Designing a minibinder against an avian ubiquitin-like domain

The target is a ubiquitin-like domain-containing protein from birds (Neognathae), and the sequence used here may cover just one domain of it. The site lies on a face of beta strands and their adjoining loops, where hydrophobic side chains sit among lysines and glutamines.

Target sequence: MAVTVTLKTLQQQTFKIRMEPHETVRVLKEKIEAAKGPEAFPVSGQKLIYAGKILSDDVPIREYRIDERNFVVVMVTKVPPPPPWTL

The starting binder, a helical protein of 91 residues: SMEDEIAELLKLVLSEEVAEKIKREVKRLSKKLPEEELVEAIVDAAVKALKAMLKGAKEGDKEEVYEIFREQLGEEIKKIIEKYEKEKENN

Here is the predicted structure of the unmutated complex.
Amino acid sequence: MAVTVTLKTLQQQTFKIRMEPHETVRVLKEKIEAAKGPEAFPVSGQKLIYAGKILSDDVPIREYRIDERNFVVVMVTKVPPPPPWTL
Amino acid sequence: SMEDEIAELLKLVLSEEVAEKIKREVKRLSKKLPEEELVEAIVDAAVKALKAMLKGAKEGDKEEVYEIFREQLGEEIKKIIEKYEKEKENN
């Protein structure tokens, strides 16, 4: 039942994340952040592209029918530090 | 080659057909344009192709993706071009 998603960056880094089919894209982003670190891959800055579509956070990963032989492109915006008042 | 590396980068996001079309333009334009203009031409073509590909996506998401793609693609293309310029100087 688990699906291995291959991620690539525009810098051509490649890594893999294991997913259950019912887990959403948001969970995928959380796993990417956990694997690569919140400095480089903060969830809020991640954009995921597969087969001409931007992957939507609340959609289960199975809806995109990701082939394990293909890859999902991850792009990350620079995220400014949080405002001090949030602490 | 430089053109091949650029095409492989473009294939990460764009179709093989579009990447090959842009590769042919890179080959032609690299003989005529300085680095800055070549990078801009490639990025403009790639972003235009991405916009056509993502017509159905949510507007807010699209604009962020275009900005990221333009900036980061431009940086990677520049690195590729400069890599081959440095290799020429060292030989």

Every structure and binding outcome described here is a computational prediction, not a measurement. Each mutant is made from, and compared with, the parent, meaning the best design so far. Residues belong to the binder unless they are marked as the target's.

Q: What happens with L9F in helix 1, together with E64N and I68V in helix 4?

A: Predicted binding is reduced. F9 lies more fully against target L10 and Q12 than leucine does, and V68 still meets target M75 and T77. N64, however, trades a salt bridge to target K47 for contact with target T77, and V65 slips off target I49 and I54. These losses may outweigh the added aromatic contact.

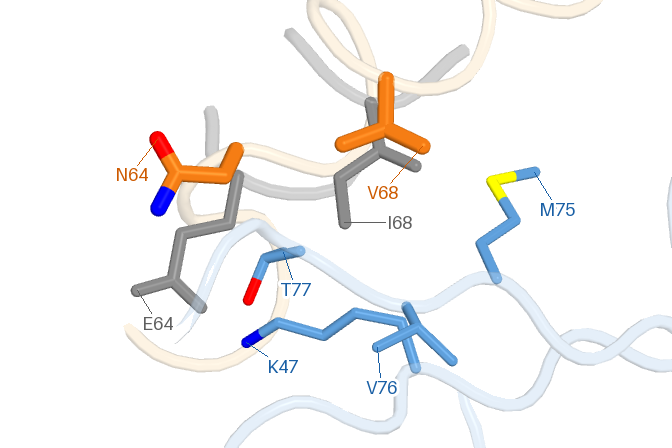
I68V and E64N near target K47, M75 and T77, with old side chains in gray, new ones in orange and target residues in blue. Dashes in these pictures mark polar contacts in a single prediction; the text follows the consensus of the predictions, so the two can differ.

Q: How does a mutant with F69V and E76D fare?

A: It is less likely to bind, by the model. F69 rests against target L10 and M75, whereas valine only grazes the methionine. D76 gives up the glutamate's contact with target Q11. Both side chains are shorter, and the lost reach probably costs more than a new salt bridge from D61 to target K47 returns.

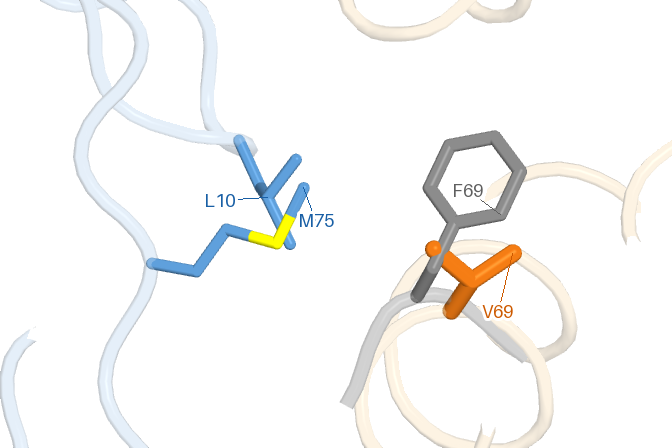
F69V beside target L10 and M75.

Q: What do L12K and E64D do?

A: Predicted affinity falls. L12 sits against the hydrophobic target residues L10 and F71, while lysine leaves them and brings its positive charge close to target K8. Since D64 preserves the salt bridge to target K47, the lysine is the likelier cause.

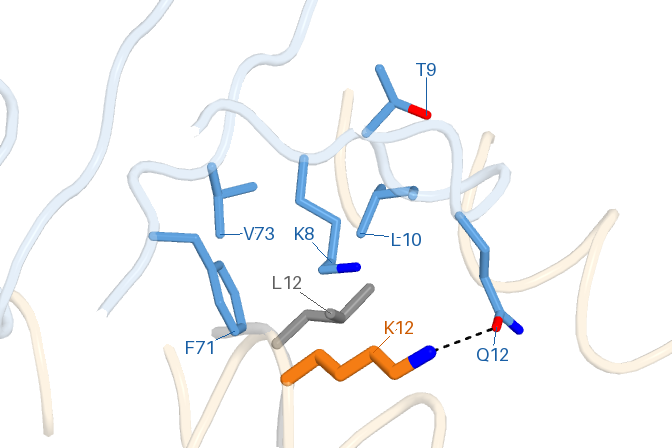
L12K with target K8, L10, F71 and their neighbours.

Q: What follows from combining L9R, K62Q and E76S?

A: Predicted binding is greatly reduced. Positions 9 and 62 stay at the fringe of the interface, but serine loses the contact E76 makes with target Q11. Farther away, L54 parts from target G52 and V65 from target I49. These modest shifts do not fully explain so large a drop.

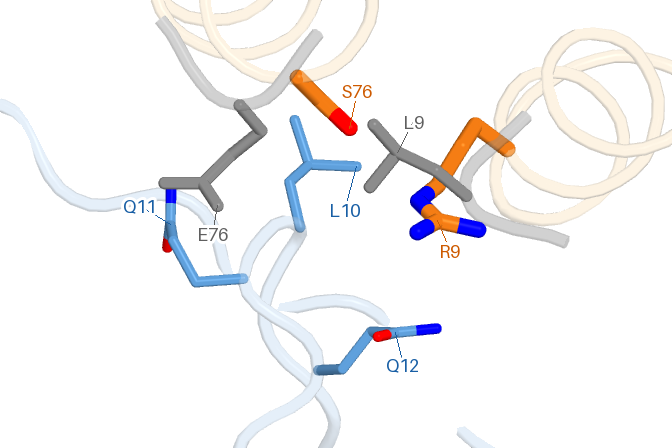
L9R and E76S near target L10, Q11 and Q12.

Q: What about the adjacent substitutions Q72K and L73W?

A: The model finds this mutant far less likely to bind and cannot place it reliably on the target. In the parent, Q72 hydrogen-bonds to the backbone of target V76 and L73 only brushes target L10. An added positive charge near a lysine-rich face could be unfavourable, as could a bulky ring that disturbs the helices, but there are no dependable new contacts to judge from.

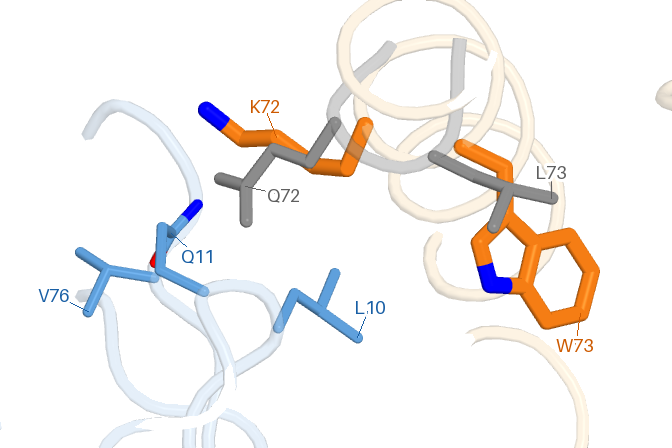
Q72K and L73W with target L10, Q11 and V76.

Q: How do K62R and E76Q compare with the parent?

A: Predicted binding is essentially unchanged, and the parent stays. Arginine, like lysine, only skims target I54. Q76 keeps the contact with target Q11, which also gains a hydrogen bond from Q72. Glutamine matches glutamate in length and is polar too, suggesting that position 76 can do without its charge.

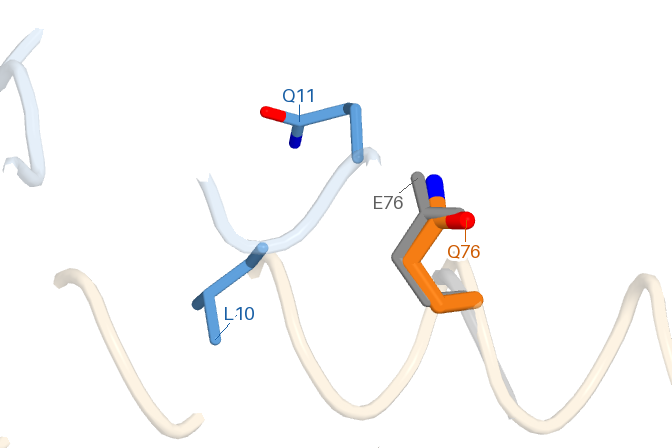
E76Q beside target L10 and Q11.

Q: What is the effect of K62D, F69W and E76L?

A: Predicted affinity falls sharply. D62 gains a salt bridge to target K47 and firmer contact with target I54, and W69 meets target L10 and M75 as phenylalanine does. Meanwhile L76 shifts from target Q11 to target L10, and V65 loses target I49. The larger ring or the loss of polarity at 76 may be responsible, though the contacts offer no clear explanation.

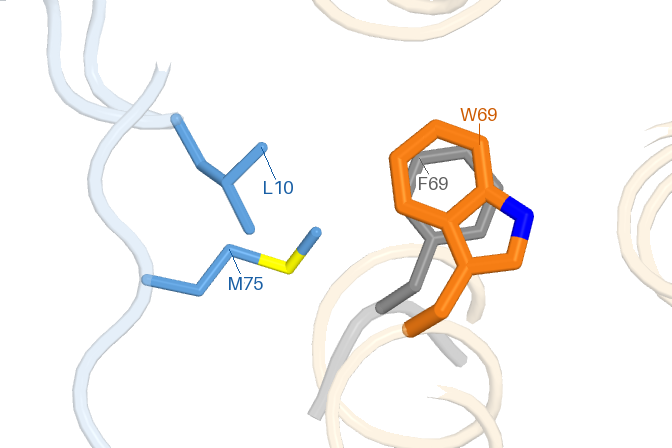
F69W beside target L10 and M75.

Q: What happens with L54R, in the loop before helix 4, and D61N?

A: By the model, binding becomes much less likely. L54 lies along target G52, K53 and I54, but arginine keeps only a glancing contact with the glycine. N61 loses the aspartate's light touch on target I54, and V65 pulls away from target K47 and I49. Replacing a hydrophobic side chain with a positive one while removing an acid plausibly suits this lysine-flanked patch poorly.

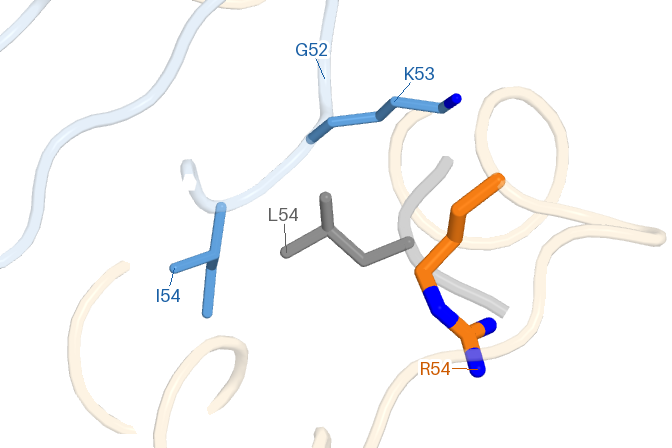
L54R beside target G52, K53 and I54.

Q: How does the binder respond to L54F, K62N and L73Y?

A: There is a large fall in predicted affinity. F54 retains the leucine's partners, target G52, K53 and I54, and position 62 remains marginal. Y73 moves onto target L10 while F69 loses that contact. The tyrosine may be displacing the phenylalanine, although its effect cannot be separated from the other substitutions.

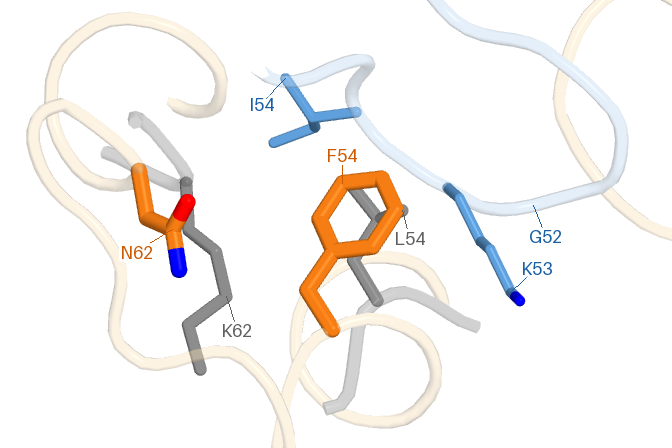
L54F and K62N near target G52, K53 and I54.

Q: What do M53E, at the end of helix 3, and Y66L in helix 4 do?

A: Predicted binding is improved, and this mutant becomes the parent. E53 touches target G52 less than methionine does, and position 66 has no lasting target contact before or after. The gains appear in the binder's loop: the backbone of K55 now hydrogen-bonds to the backbone of target G52 and I54, and A57 meets target S56, while L54 leaves target K53. Either substitution, or both, may let the loop settle against the target's exposed backbone.

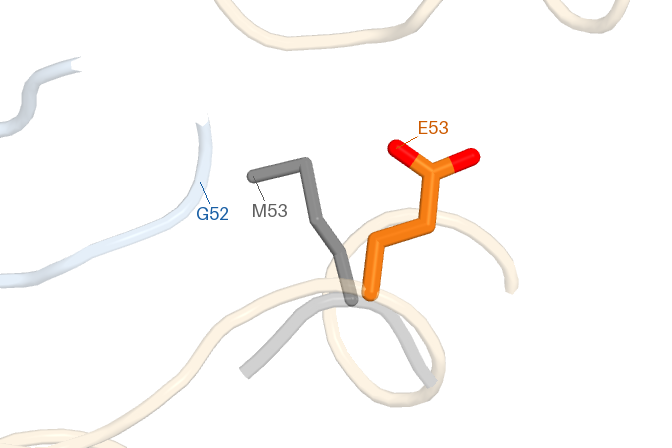
M53E beside target G52.

Q: On this new parent, what comes of E53A, L54F and D61N?

A: Predicted binding is severely reduced, and no trustworthy arrangement of the complex emerges. In the parent, E53 is peripheral, L54 nestles against target I49 and I54, and D61 also leans on target I54. Phenylalanine may fit the leucine's space badly, and asparagine removes a negative charge near target K47, but neither explanation is tested alone.

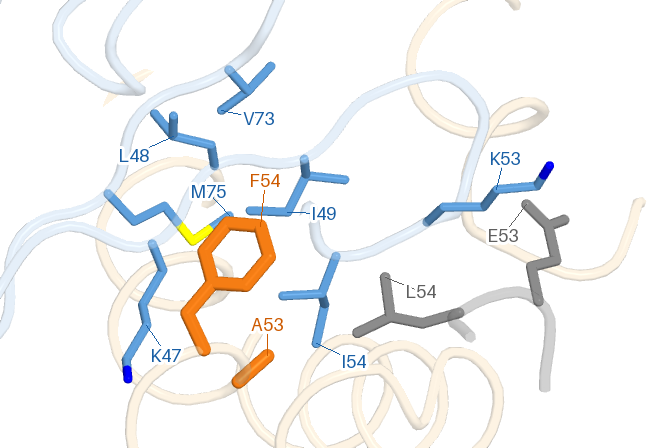
L54F and E53A, with the mutant laid onto the parent's pose, near target I49, K53 and I54.

Q: What is the result of A57G, K58R and D61E?

A: Predicted affinity rises, and all three substitutions pass into the parent. E61 keeps the contact with target I54 and also reaches target K47, lying against it and forming a salt bridge as E64 eases away. Its extra length is a plausible source of the gain, though the loop substitutions may contribute. G57 has less contact with target S56 than alanine, and R58 brings a positive charge near target K47, which the combination evidently tolerates.

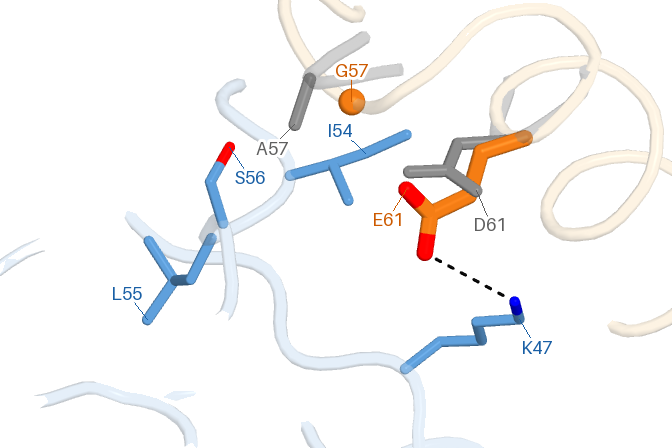
D61E and A57G near target K47, I54 and S56.

Q: How does a mutant with L54V, E61L and V65I do?

A: It is far less likely to bind, by the model, and its placement is uncertain. The parent's L54, E61 and V65 cluster over target K47, I49 and I54. Leucine cannot form the glutamate's salt bridge, and shrinking one hydrophobic side chain while enlarging the other may spoil their joint fit.

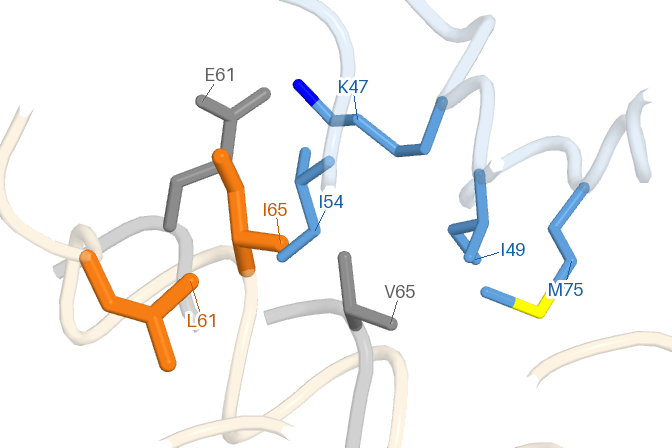
V65I and E61L with target K47, I49, I54 and M75.

Q: What about L12W, L73V and E76I?

A: Predicted binding is reduced. W12 stays against target K8 but exchanges target L10 for target F71, while V73 moves closer to target L10. I76 keeps target L10 and loses target Q11, which also loses its hydrogen bond from Q72. Extra hydrophobic surface seems a poor trade at this partly polar edge.

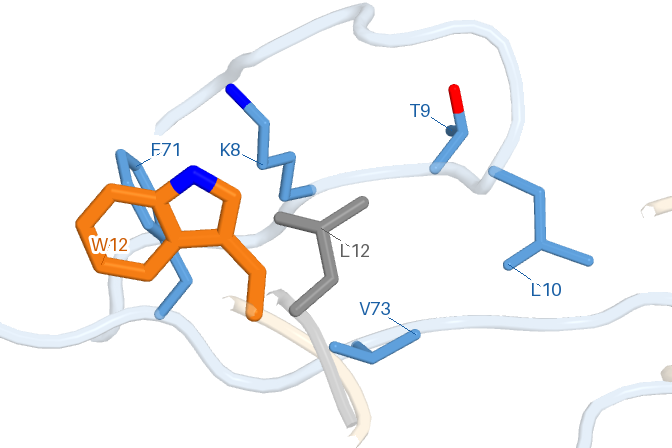
L12W with target K8, L10, F71 and their neighbours.

Q: What happens when I68L is paired with E76Q?

A: Predicted affinity holds about level, so the parent is kept. L68 covers target M75 and T77 as isoleucine does, and adds target V76. Q76 retains target L10 and Q11. Both substitutions preserve size and general character, which probably explains the tolerance.

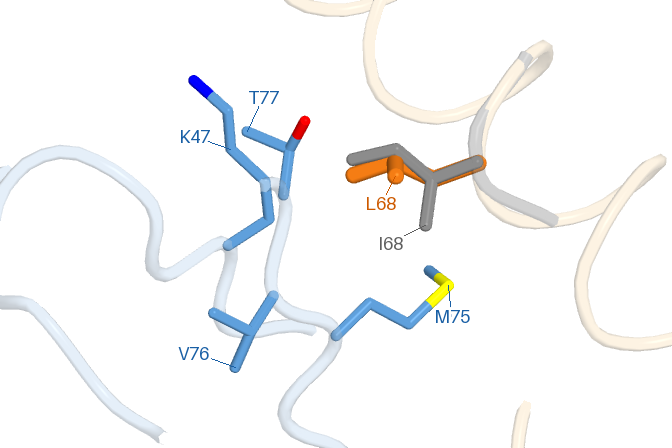
I68L near target M75, V76 and T77.

Q: What is the effect of E53P, E61K and E71K?

A: Predicted affinity drops steeply. The salt bridges from E61 to target K47 and from E71 to target K78 both disappear. K61 hardly reaches target I54, and K71 makes no sustained contact. Reversing charges that face target lysines is the likely cause, although P53, still only brushing target G52, could also distort the end of helix 3.

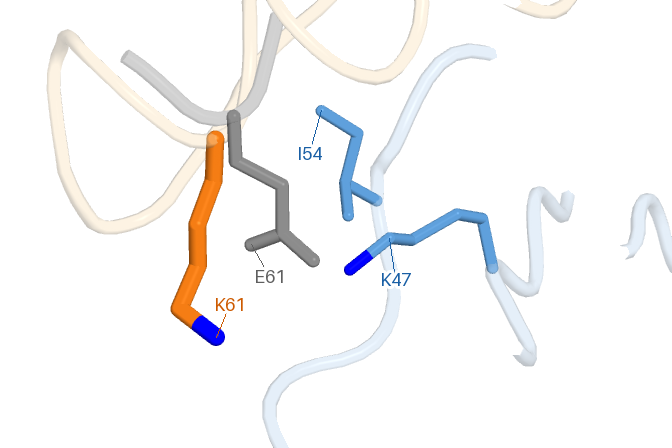
E61K beside target K47 and I54.

Q: How do K55R, E61D and Q72N fare together?

A: The model rates this mutant less likely to bind. R55 keeps the backbone hydrogen bonds, which do not involve its side chain. D61 still forms a salt bridge with target K47 but no longer lies against it. N72 keeps a hydrogen bond to target Q11 and meets target L10, yet loses the bond to the backbone of target V76. Shorter reach at 61, 72 or both may account for the decline.

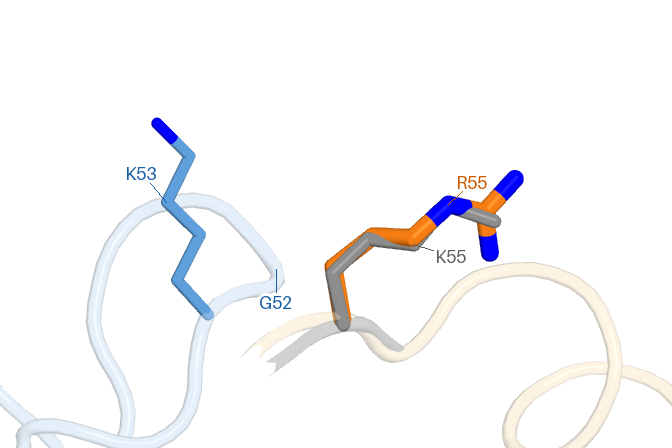
K55R beside target G52 and K53.

Q: What do I68V and E75K do?

A: Predicted binding is much the same, and neither substitution is carried forward. V68 maintains contact with target M75 and T77, and K75 gives up only a faint contact with target K78. Q72 loses its hydrogen bonds to target Q11 and V76 without evident cost, which suggests that those bonds are not essential.

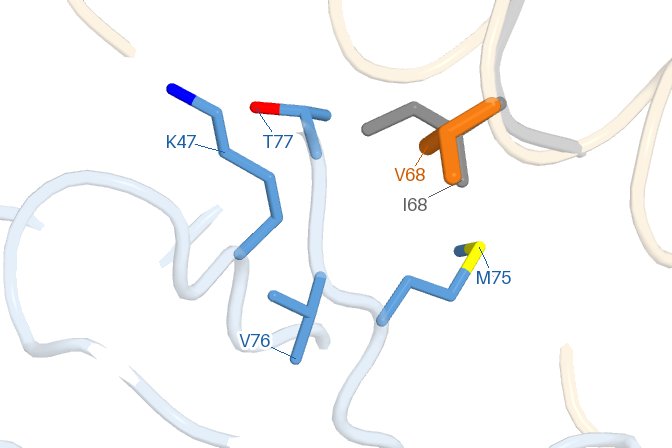
I68V near target M75, V76 and T77.

The best design overall carries M53E and Y66L together with A57G, K58R and D61E. Its predicted binding is greatly improved over the start, and its interface is modelled with confidence.

Final sequence: SMEDEIAELLKLVLSEEVAEKIKREVKRLSKKLPEEELVEAIVDAAVKALKAELKGGREGEKEEVLEIFREQLGEEIKKIIEKYEKEKENN

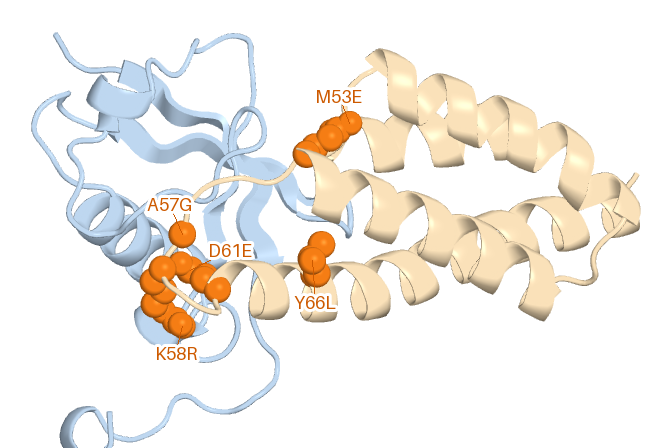
The whole final complex, with the target in pale blue, the binder in pale orange and the side chains that differ from the start as orange spheres.

Because every mutant combines substitutions, the preferences of single positions are inferences. The predictions favor a closely fitted hydrophobic centre: L54 and V65 over target I49 and I54, F69 against target L10 and M75, and L9, L12 and V13 along target L10 and V73. Position 68, over target M75 and T77, accepts isoleucine, leucine or valine.

Around that centre, they favor a loop whose backbone at position 55 pairs with target G52 and I54, and acids facing the target's lysines: E61 and E64 for target K47, and E71 for target K78. Long polar side chains suit the edge near target Q11, with glutamine at 72 and glutamate or glutamine at 76.

The changes to avoid, by these predictions, are removing or reversing the salt-bridging acids, placing positive charges at 12, 54 or 72, resizing L54 or F69, and adding large aromatic rings around target L10. Shape and charge appear to count for more than added contact, since several mutants gain new contacts and still fall in predicted affinity.